Q: What is the target, and where does the binder sit?

A: It is glutamine--fructose-6-phosphate aminotransferase [isomerizing] from Gammaproteobacteria, possibly a single domain. A nanobody is modelled against a site made mostly of strands and loops. All structures and binding effects here are computed predictions, not measurements.

Q: These are the sequences, each numbered sequentially rather than by an antibody scheme.

Target: MLKNIFSTWNTQDVIPSMLQGLQRLEGEYGNFEGVGVATLMDRRIRHQYTQGTGPDLQHLLQKQSFSGHLGIAYMQPESAKYEKNGSVVHFYTTERLAVAYHGVIDNLSDIRNELWALGYEFETKTNGELVLSLIQRYLDIKLSPIDAIKTSAAHLQGIFALMALFAEPELLLAAGKYCPLQISVNGSLGYLGYDTKALSLLSSPITLVAEGNPVVLRPATTALSIENDFASF

Starting nanobody: QVQLVESGGGLVQAGGSLRLSCAASGSISNVLRMGWYRQAPGKQRELVAAIYSNGGTEYADSVKGRFTISRDNAKNTVYLQMNSLKPGDTAVYYCNLITSDDGDFEKYWGQGTQVTVSS

The predicted pose of the binder on its target:
């Protein structure tokens, strides 16, 4: 099953392009348990998930007047006891930070124990919450968002693709291990993903970004900074 | 269409050694990682050791210095050399293979092999 996480940015509003992206991926891969989006506008993260389809999500987003210049979209495969859980999206959000990832992270139990010993409390204890809490721990000791993501990615043992949405400053960051990041830009609209097939369905051309540093997207400079520095956009 | 076959488990006295093997067969491409997990009764399955396509390795803290993972790329086989075994190493050991197909991660599991360490 393909990776079902992508990020988008638009100088106007990402909601139409996110919904179009979800619709195209649903058409290609079918049979999803649910779809979700998280968007960033005015230094606030909003999240909506439905166990329906893209049209059901569109209806909910319209009723709630969702908008934003940066966002993460994801699709959950049908929940079954599949040993191929690499396709499952682990998502968690607060008002200030959202995290989506998929892949294999083997040291989450150790990280949970470390964070517990530092006084962190967990609402759900889901894998998404644990990864978000690790990033938050580095923010709490005053690392920048970029350094918090770099340090978190280095701390996580495994093979994964991770996207994070920050309310302050307003940023989208992507990082991973053994999972090449890919980007497609067309005018004021762009997509960021980890799956060449999925990304090509959304937009072209596709540029492979070398692994190493996180890719950084900023709302004010997305189209102008892309060729000079994908990490800053 | 990938099969993983483990071998080398069994009963051993504390302080002894075992070598586990796992052979991968079928349509295998873009191997990212091979590894070993273990699960004791009533406990969660945990990573024991992993070897990545670039030769990098990772170990659980409880086995560092005692266990060594290695790989024979020509045979698509991963080995776990287990030395200085302790009763706490008693578990079912599972071989794991992670592959990538255009950024999609596929995980494959063996059926497991029992390792029992007697005092």
């Amino acid at each position: 099953m393909l990776k079902n996480i992508f990020s988008t940015w638009n100088t106007q509003d990402v909601i139409p392009s996110m919904l179009q992206g979800l619709q195209r991926l649903e058409g290609e891969y079918g049979n999803f348990e649910g779809v979700g989006v998280a968007t960033l506008m005015d230094r606030r993260i909003r999240h909506q998930y439905t166990q329906g389809t893209g049209p059901d999500l569109q209806h909910l987003l319209q009723k709630q007047s969702f908008s934003g210049h940066l966002g993460i979209a994801y699709m959950q495969p049908e929940s079954a006891k599949y040993e191929k859980n690499g396709s499952v999206v682990h998502f968690y959000t607060t008002e200030r930070l959202a995290v989506a990832y998929h892949g294999v992270i083997d040291n989450l139990s150790d990280i949970r124990n470390e964070l517990w010993a530092l006084g962190y409390e967990f609402e759900t204890k889901t894998n998404g919450e644990l990864v978000l809490s690790l990033i938050q721990r580095y923010l709490d000791i005053k690392l920048s968002p970029i350094d918090a993501i770099k340090t978190s990615a280095a701390h996580l043992q495994g093979i994964f693709a991770l996207m994070a949405l920050f309310a302050e400053p307003e940023l989208l960051l992507a990082a991973g291990k053994y999972c090449p990041l890919q980007i497609s830009v067309n005018g004021s609209l762009g997509y960021l993903g980890y799956d060449t097939k999925a990304l090509s369905l959304l937009s072209s051309p596709i540029t492979l970004v070398a692994e190493g540093n996180p890719v950084v997207l900023r709302p004010a400079t997305t189209a102008l900074s892309i060729e000079n520095d994908f990490a800053s956009f | 269409q990938v099969q993983l076959v483990e071998s080398g488990g069994g009963l051993v006295q504390a302080g002894g050694s075992l070598r586990l093997s796992c052979a991968a067969s079928g349509s295998i491409s873009n191997v990212l990682r091979m590894g070993w997990y273990r699960q004791a009764p009533g406990k969660q399955r945990e990573l024991v050791a992993a070897i990545y396509s670039n030769g990098g390795t990772e170990y659980a803290d409880s086995v560092k210095g005692r266990f060594t993972i290695s790989r024979d790329n020509a045979k698509n086989t991963v080995y776990l050399q287990m030395n200085s075994l302790k009763p706490g190493d008693t578990a079912v050991y599972y071989c794991n293979l992670i592959t990538s197909d255009d950024g999609d991660f596929e995980k494959y599991w063996g059926q497991g092999t029992q390792v029992t360490v007697s005092s």

What do L32S in CDR1, Y52N in CDR2, and D104Y and F105Y in CDR3 do together?

A: Predicted affinity falls sharply. Binder Leu32, Tyr52 and Phe105 originally surround target Ile159, while binder Asp104 hydrogen-bonds to the target's N-terminal backbone. The variant has no reliable pose; losing hydrophobic cover for Ile159 may contribute.

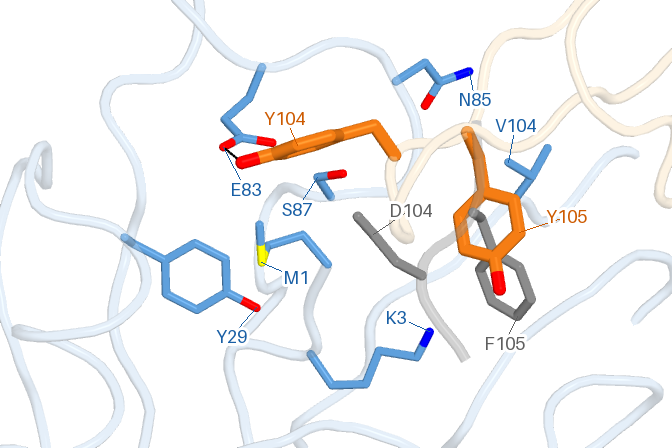
F105Y and D104Y near target Met1, Lys3 and Ser87, with old side chains gray, new ones orange and target residues blue. The close-ups each come from a single predicted structure, whose polar contacts are dashed; only those that persist from model to model count as bonds in the text.

Q: What about D102N and F105R in the starting CDR3?

A: The pair is predicted to be deleterious. It removes a negative charge near target Asp195, but replaces a ring lying against target Gly103, Ile159 and Cys179. Arginine probably suits that nonpolar patch poorly, though its placement is uncertain.

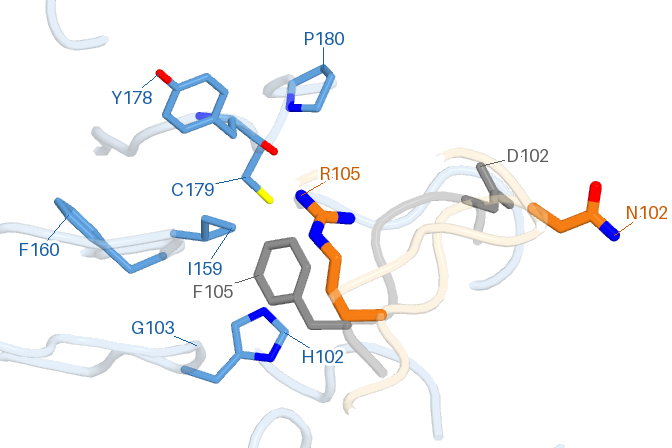
F105R and D102N laid onto the earlier pose, near target Ile159 and Cys179.

Q: And L32P, Y52K, D102K and D104R?

A: Predicted affinity decreases greatly, and no dependable pose emerges. Two binder side chains covering target Ile159 change and two CDR3 charges reverse, so no single mutation can be blamed.

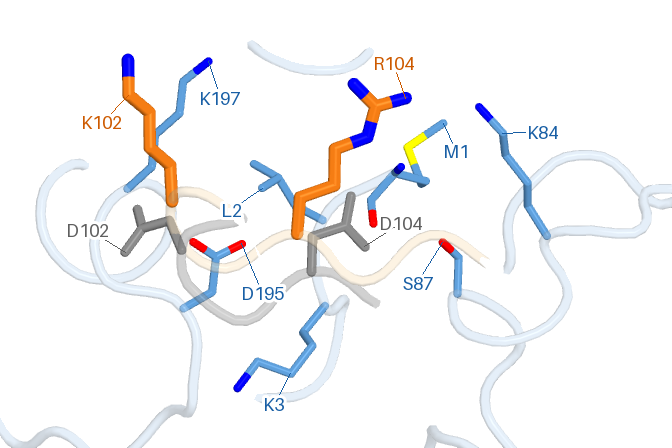
D104R and D102K overlaid on the earlier pose, near target Lys3, Asp195 and Lys197.

Q: How does R33G in CDR1 fare with G103A in CDR3?

A: The round is predicted to be strongly deleterious. Binder Arg33 forms a salt bridge with target Asp106 and rests on Ile159, whereas the binder's Gly103 only grazes the target. Losing arginine seems the likelier cause, although the variant cannot be placed confidently.

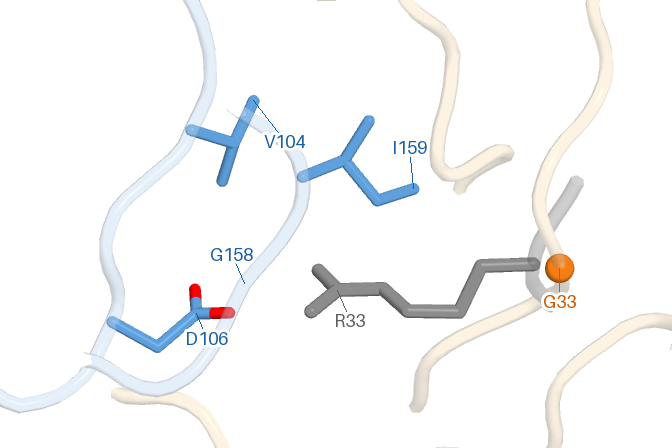
R33G superimposed on the earlier pose, beside target Asp106 and Ile159.

Q: What happens with Y52F and G56D in CDR2, plus F105I and K107Q in CDR3?

A: Predicted affinity rises, making this the best design so far. Binder Asp56 hydrogen-bonds to target Tyr178, where glycine had no steady contact. Binder Ile105 trades the ring's packing for contact with target Gly86 and a backbone hydrogen bond to Ser87. Binder Phe52 and Gln107 preserve their predecessors' packing. The new bonds may help, but none is isolated.

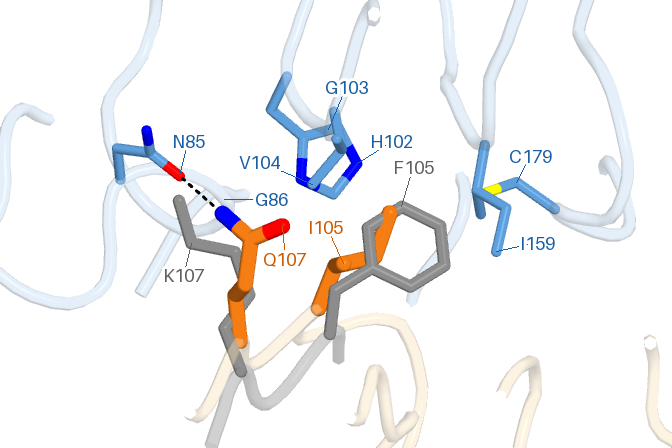
F105I and K107Q near target Gly86, Val104 and Ile159.

Q: With those mutations carried forward, what does R33H do?

A: Predicted affinity falls steeply, leaving no trustworthy pose. Histidine is shorter and mostly uncharged, so it probably cannot replace the salt bridge to target Asp106.

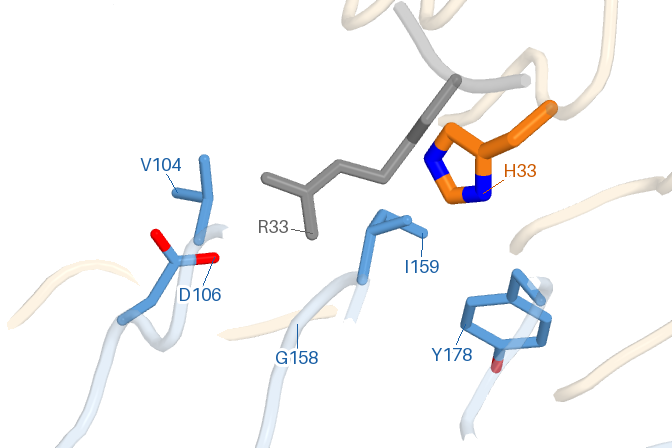
R33H beside target Asp106 and Ile159.

Q: What about S29T in CDR1, the reversion F52Y, and S100R and E106L in CDR3?

A: They are predicted to be beneficial and are all kept. Binder Arg100 reaches the backbone of target Tyr194 with a hydrogen bond that short serine lacked. Binder Tyr52 still lies against target Ile159 and Tyr178, and binder Thr29 makes no steady contact. The gain comes despite E106L giving up a salt bridge to target Lys84.

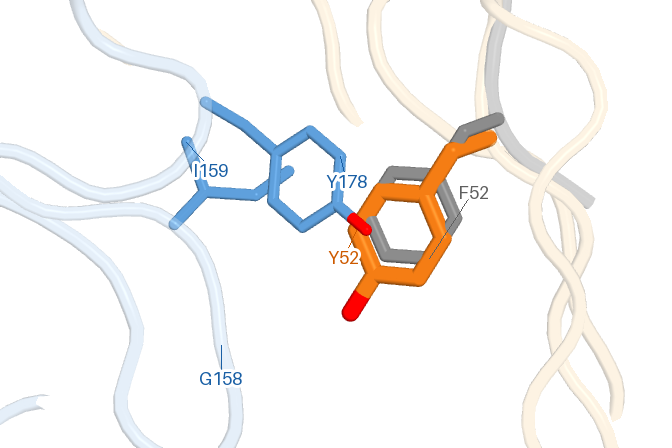
F52Y beside target Ile159 and Tyr178.

Q: And R33A on that design?

A: Predicted affinity decreases sharply, and the pose becomes uncertain. Alanine offers neither the charge for target Asp106 nor the long stem that lay on Ile159. Glycine, histidine and alanine together suggest that this position needs reach and positive charge.

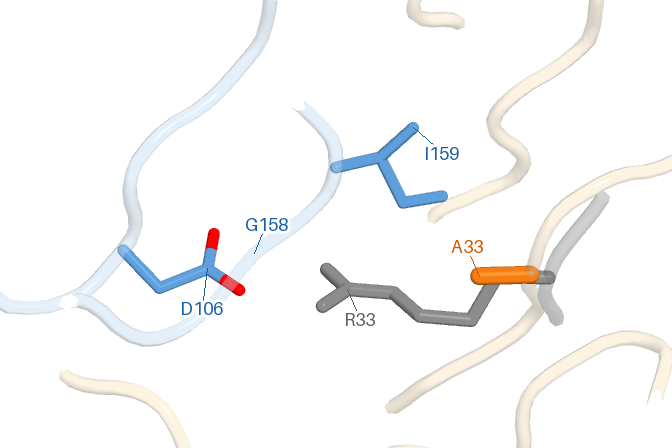
R33A beside target Asp106, Gly158 and Ile159.

Q: What does L32Q do alone?

A: Predicted affinity increases, and the mutation stays. Leucine rested on target Ile159, whereas glutamine only brushes it and Tyr178, which does not explain the gain. The effect may be indirect: binder Arg100 switches its hydrogen bond from the backbone of target Tyr194 to that of Tyr178, and settles against Cys179.

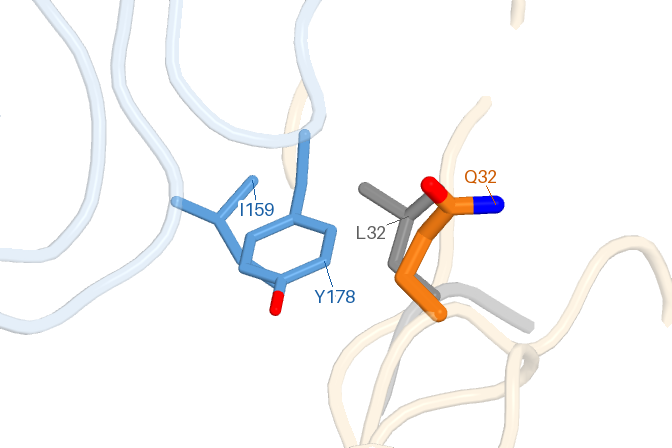
L32Q beside target Ile159 and Tyr178.

Q: How about D56E with the reversion I105F?

A: Predicted affinity rises, and both join the best design so far. The longer binder Glu56 keeps the hydrogen bond to target Tyr178 and adds packing. Where isoleucine leaned on target Ile159, binder Phe105 nestles among target His102, Gly103, Ile159, Cys179 and Tyr194, its backbone bonding to Ser87. The ring plausibly fills this pocket better, though either mutation could contribute. Binder Arg100 also returns to target Tyr194.

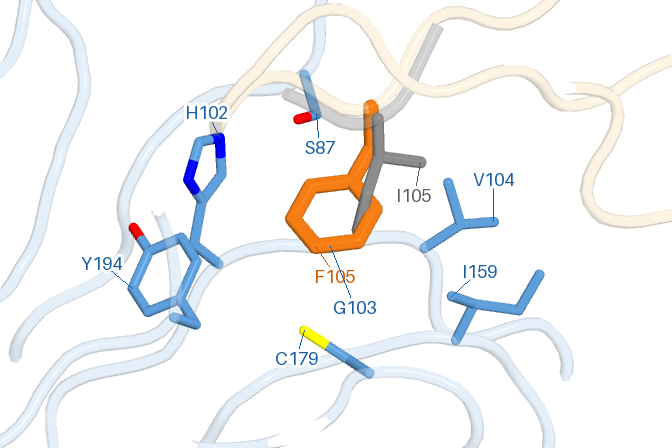
I105F among target His102, Ile159, Cys179 and Tyr194.

Q: What follows from Y52M, E56T and E58D in CDR2, with L106R?

A: A large decrease in predicted affinity. Binder Thr56 loses the hydrogen bond to target Tyr178 and hardly reaches it, while binder Met52 keeps tyrosine's partners without its ring. Binder positions 58 and 106 remain marginal, so a looser hold around target Tyr178 is a reasonable guess.

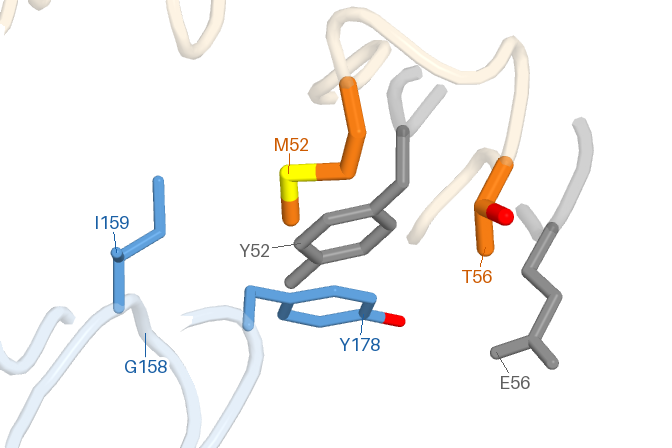
Y52M and E56T near target Ile159 and Tyr178.

Q: And F105H by itself?

A: It is predicted to be strongly deleterious. Histidine touches target Leu2 and Ile159, but loses the rest of the pocket and the backbone bonds to Ser87. A smaller, more polar ring apparently cannot stand in for phenylalanine.

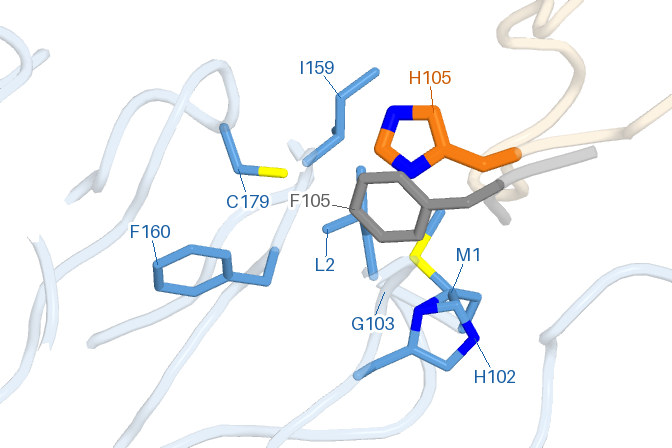
F105H near target Leu2, His102 and Ile159.

Q: What about V31I in CDR1 with E56N, R100F and L106Y?

A: Predicted affinity falls a long way. Binder Phe100 meets target Cys179 but cannot supply arginine's hydrogen bond to Tyr194. Binder Asn56 still bonds to target Tyr178 but loses the packing. Binder Tyr106 gains contact with target Lys84, and binder position 31 stays uninvolved. The losses presumably outweigh the new contacts.

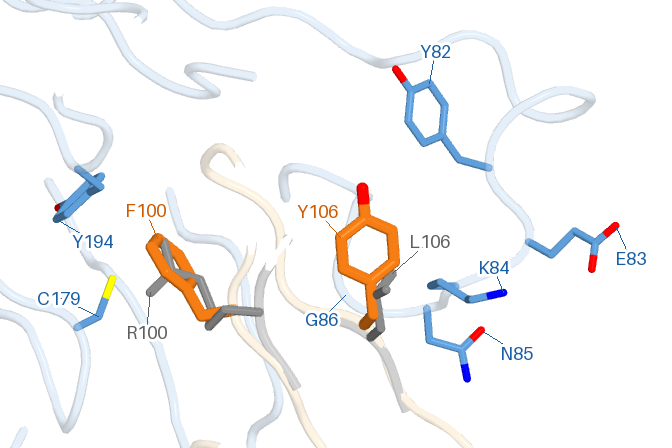
R100F and L106Y near target Lys84, Cys179 and Tyr194.

Q: How do Q32W, Y52V, D102H and F105L fare?

A: They are predicted to be highly deleterious, and the pose shifts. Binder Trp32 now lies against target Leu2, Ile159 and Cys179, while binder Leu105 leaves the pocket for target Gly86. Binder Val52 loses target Ile159, and the binder's His102 makes only glancing contact. Bulky tryptophan may compete for the space phenylalanine occupied.

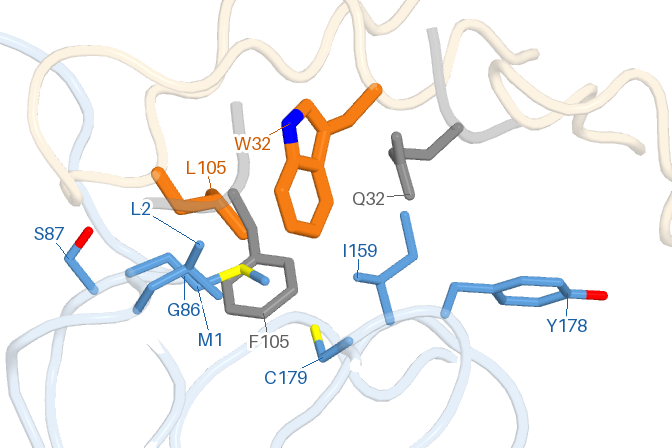
F105L and Q32W near target Gly86, Ile159 and Cys179.

Q: What does Q107E do?

A: Predicted affinity decreases. Glutamate still rests on target Val104, but the backbone pairing with Asn85 disappears, as does that between binder Phe105 and target Ser87. The added charge may unsettle an already acidic CDR3.

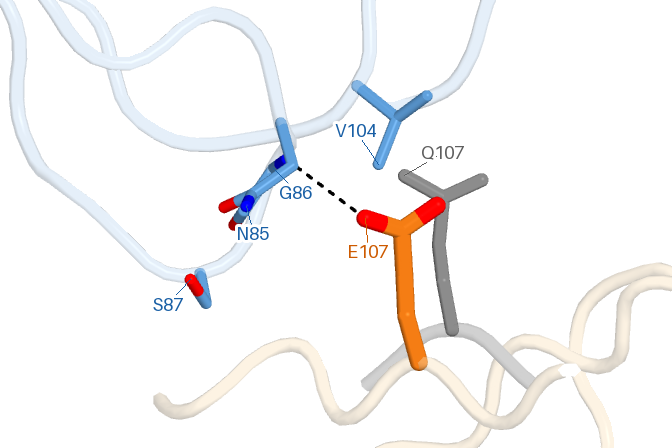
Q107E near target Asn85, Ser87 and Val104.

Q: And Y52N with Q107H?

A: Predicted affinity falls markedly, with no reliable pose to inspect. Binder Tyr52 covered target Ile159 and Tyr178, and binder Gln107 met target Asn85 and Val104. Small, polar asparagine probably covers that surface poorly, but either mutation could be responsible.

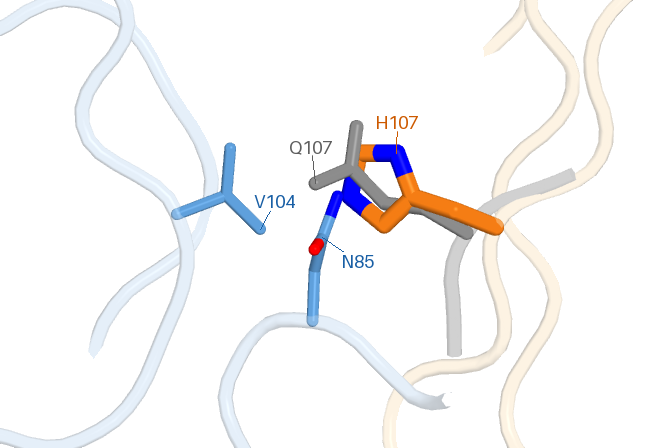
Q107H beside target Asn85 and Val104.

Q: What about D104E and L106V?

A: The pair is predicted to be deleterious. Binder Asp104 had a salt bridge to target Lys3 and a hydrogen bond to Ser87; glutamate instead lies against target Met1. Binder position 106 remains peripheral, which suggests that length matters at 104 even when charge is conserved.

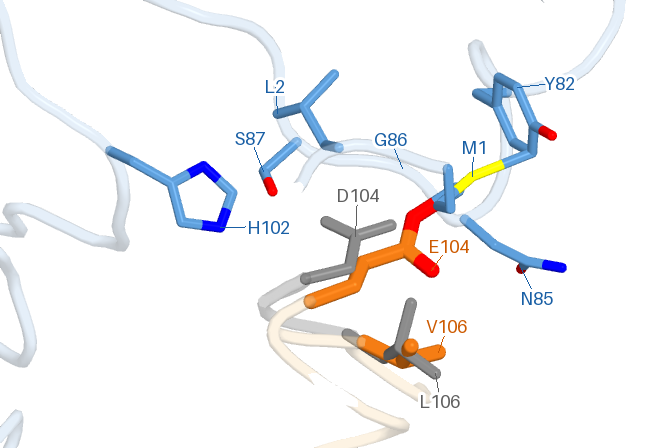
D104E and L106V near target Met1, Asn85 and Ser87.

Q: Which design is best overall?

A: The one from the D56E and I105F round, with a confidently modelled interface and predicted affinity far above the start. Its net mutations are S29T, L32Q, G56E, S100R, E106L and K107Q.

Final nanobody: QVQLVESGGGLVQAGGSLRLSCAASGSITNVQRMGWYRQAPGKQRELVAAIYSNGETEYADSVKGRFTISRDNAKNTVYLQMNSLKPGDTAVYYCNLITRDDGDFLQYWGQGTQVTVSS

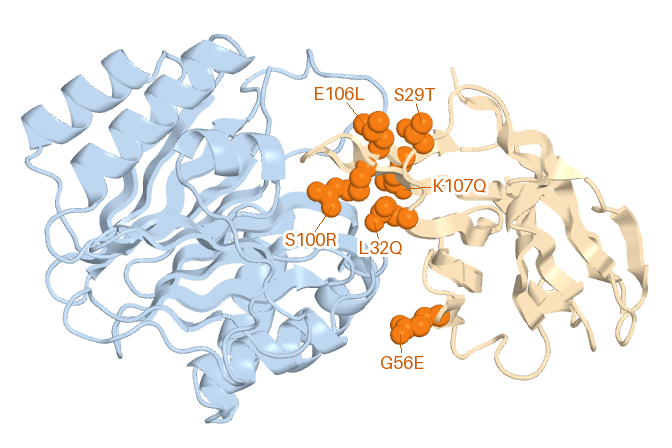
The final complex, with the target pale blue, the binder pale orange and side chains that differ from the start as orange spheres.

Q: What does this target want from a binder?

A: The predictions favor nonpolar cover around target Ile159 from binder Tyr52, Ile98 and Phe105, ringed by polar contacts of suitable reach. Binder Arg33 and Tyr37 engage target Asp106, binder Glu56 holds target Tyr178, and binder Arg100 reaches the backbone of target Tyr194. Along CDR3, they favor a short acid at 104 for target Lys3 and Ser87, and neutral glutamine at 107, whose backbone pairs with target Asn85. Glutamine is also preferred to leucine at binder position 32.

The clearest things to avoid in the binder are replacing Arg33, putting histidine at 105 and adding negative charge at 107. Losing the aromatic ring at 52 also looks unfavorable, although that evidence comes only from combined mutations.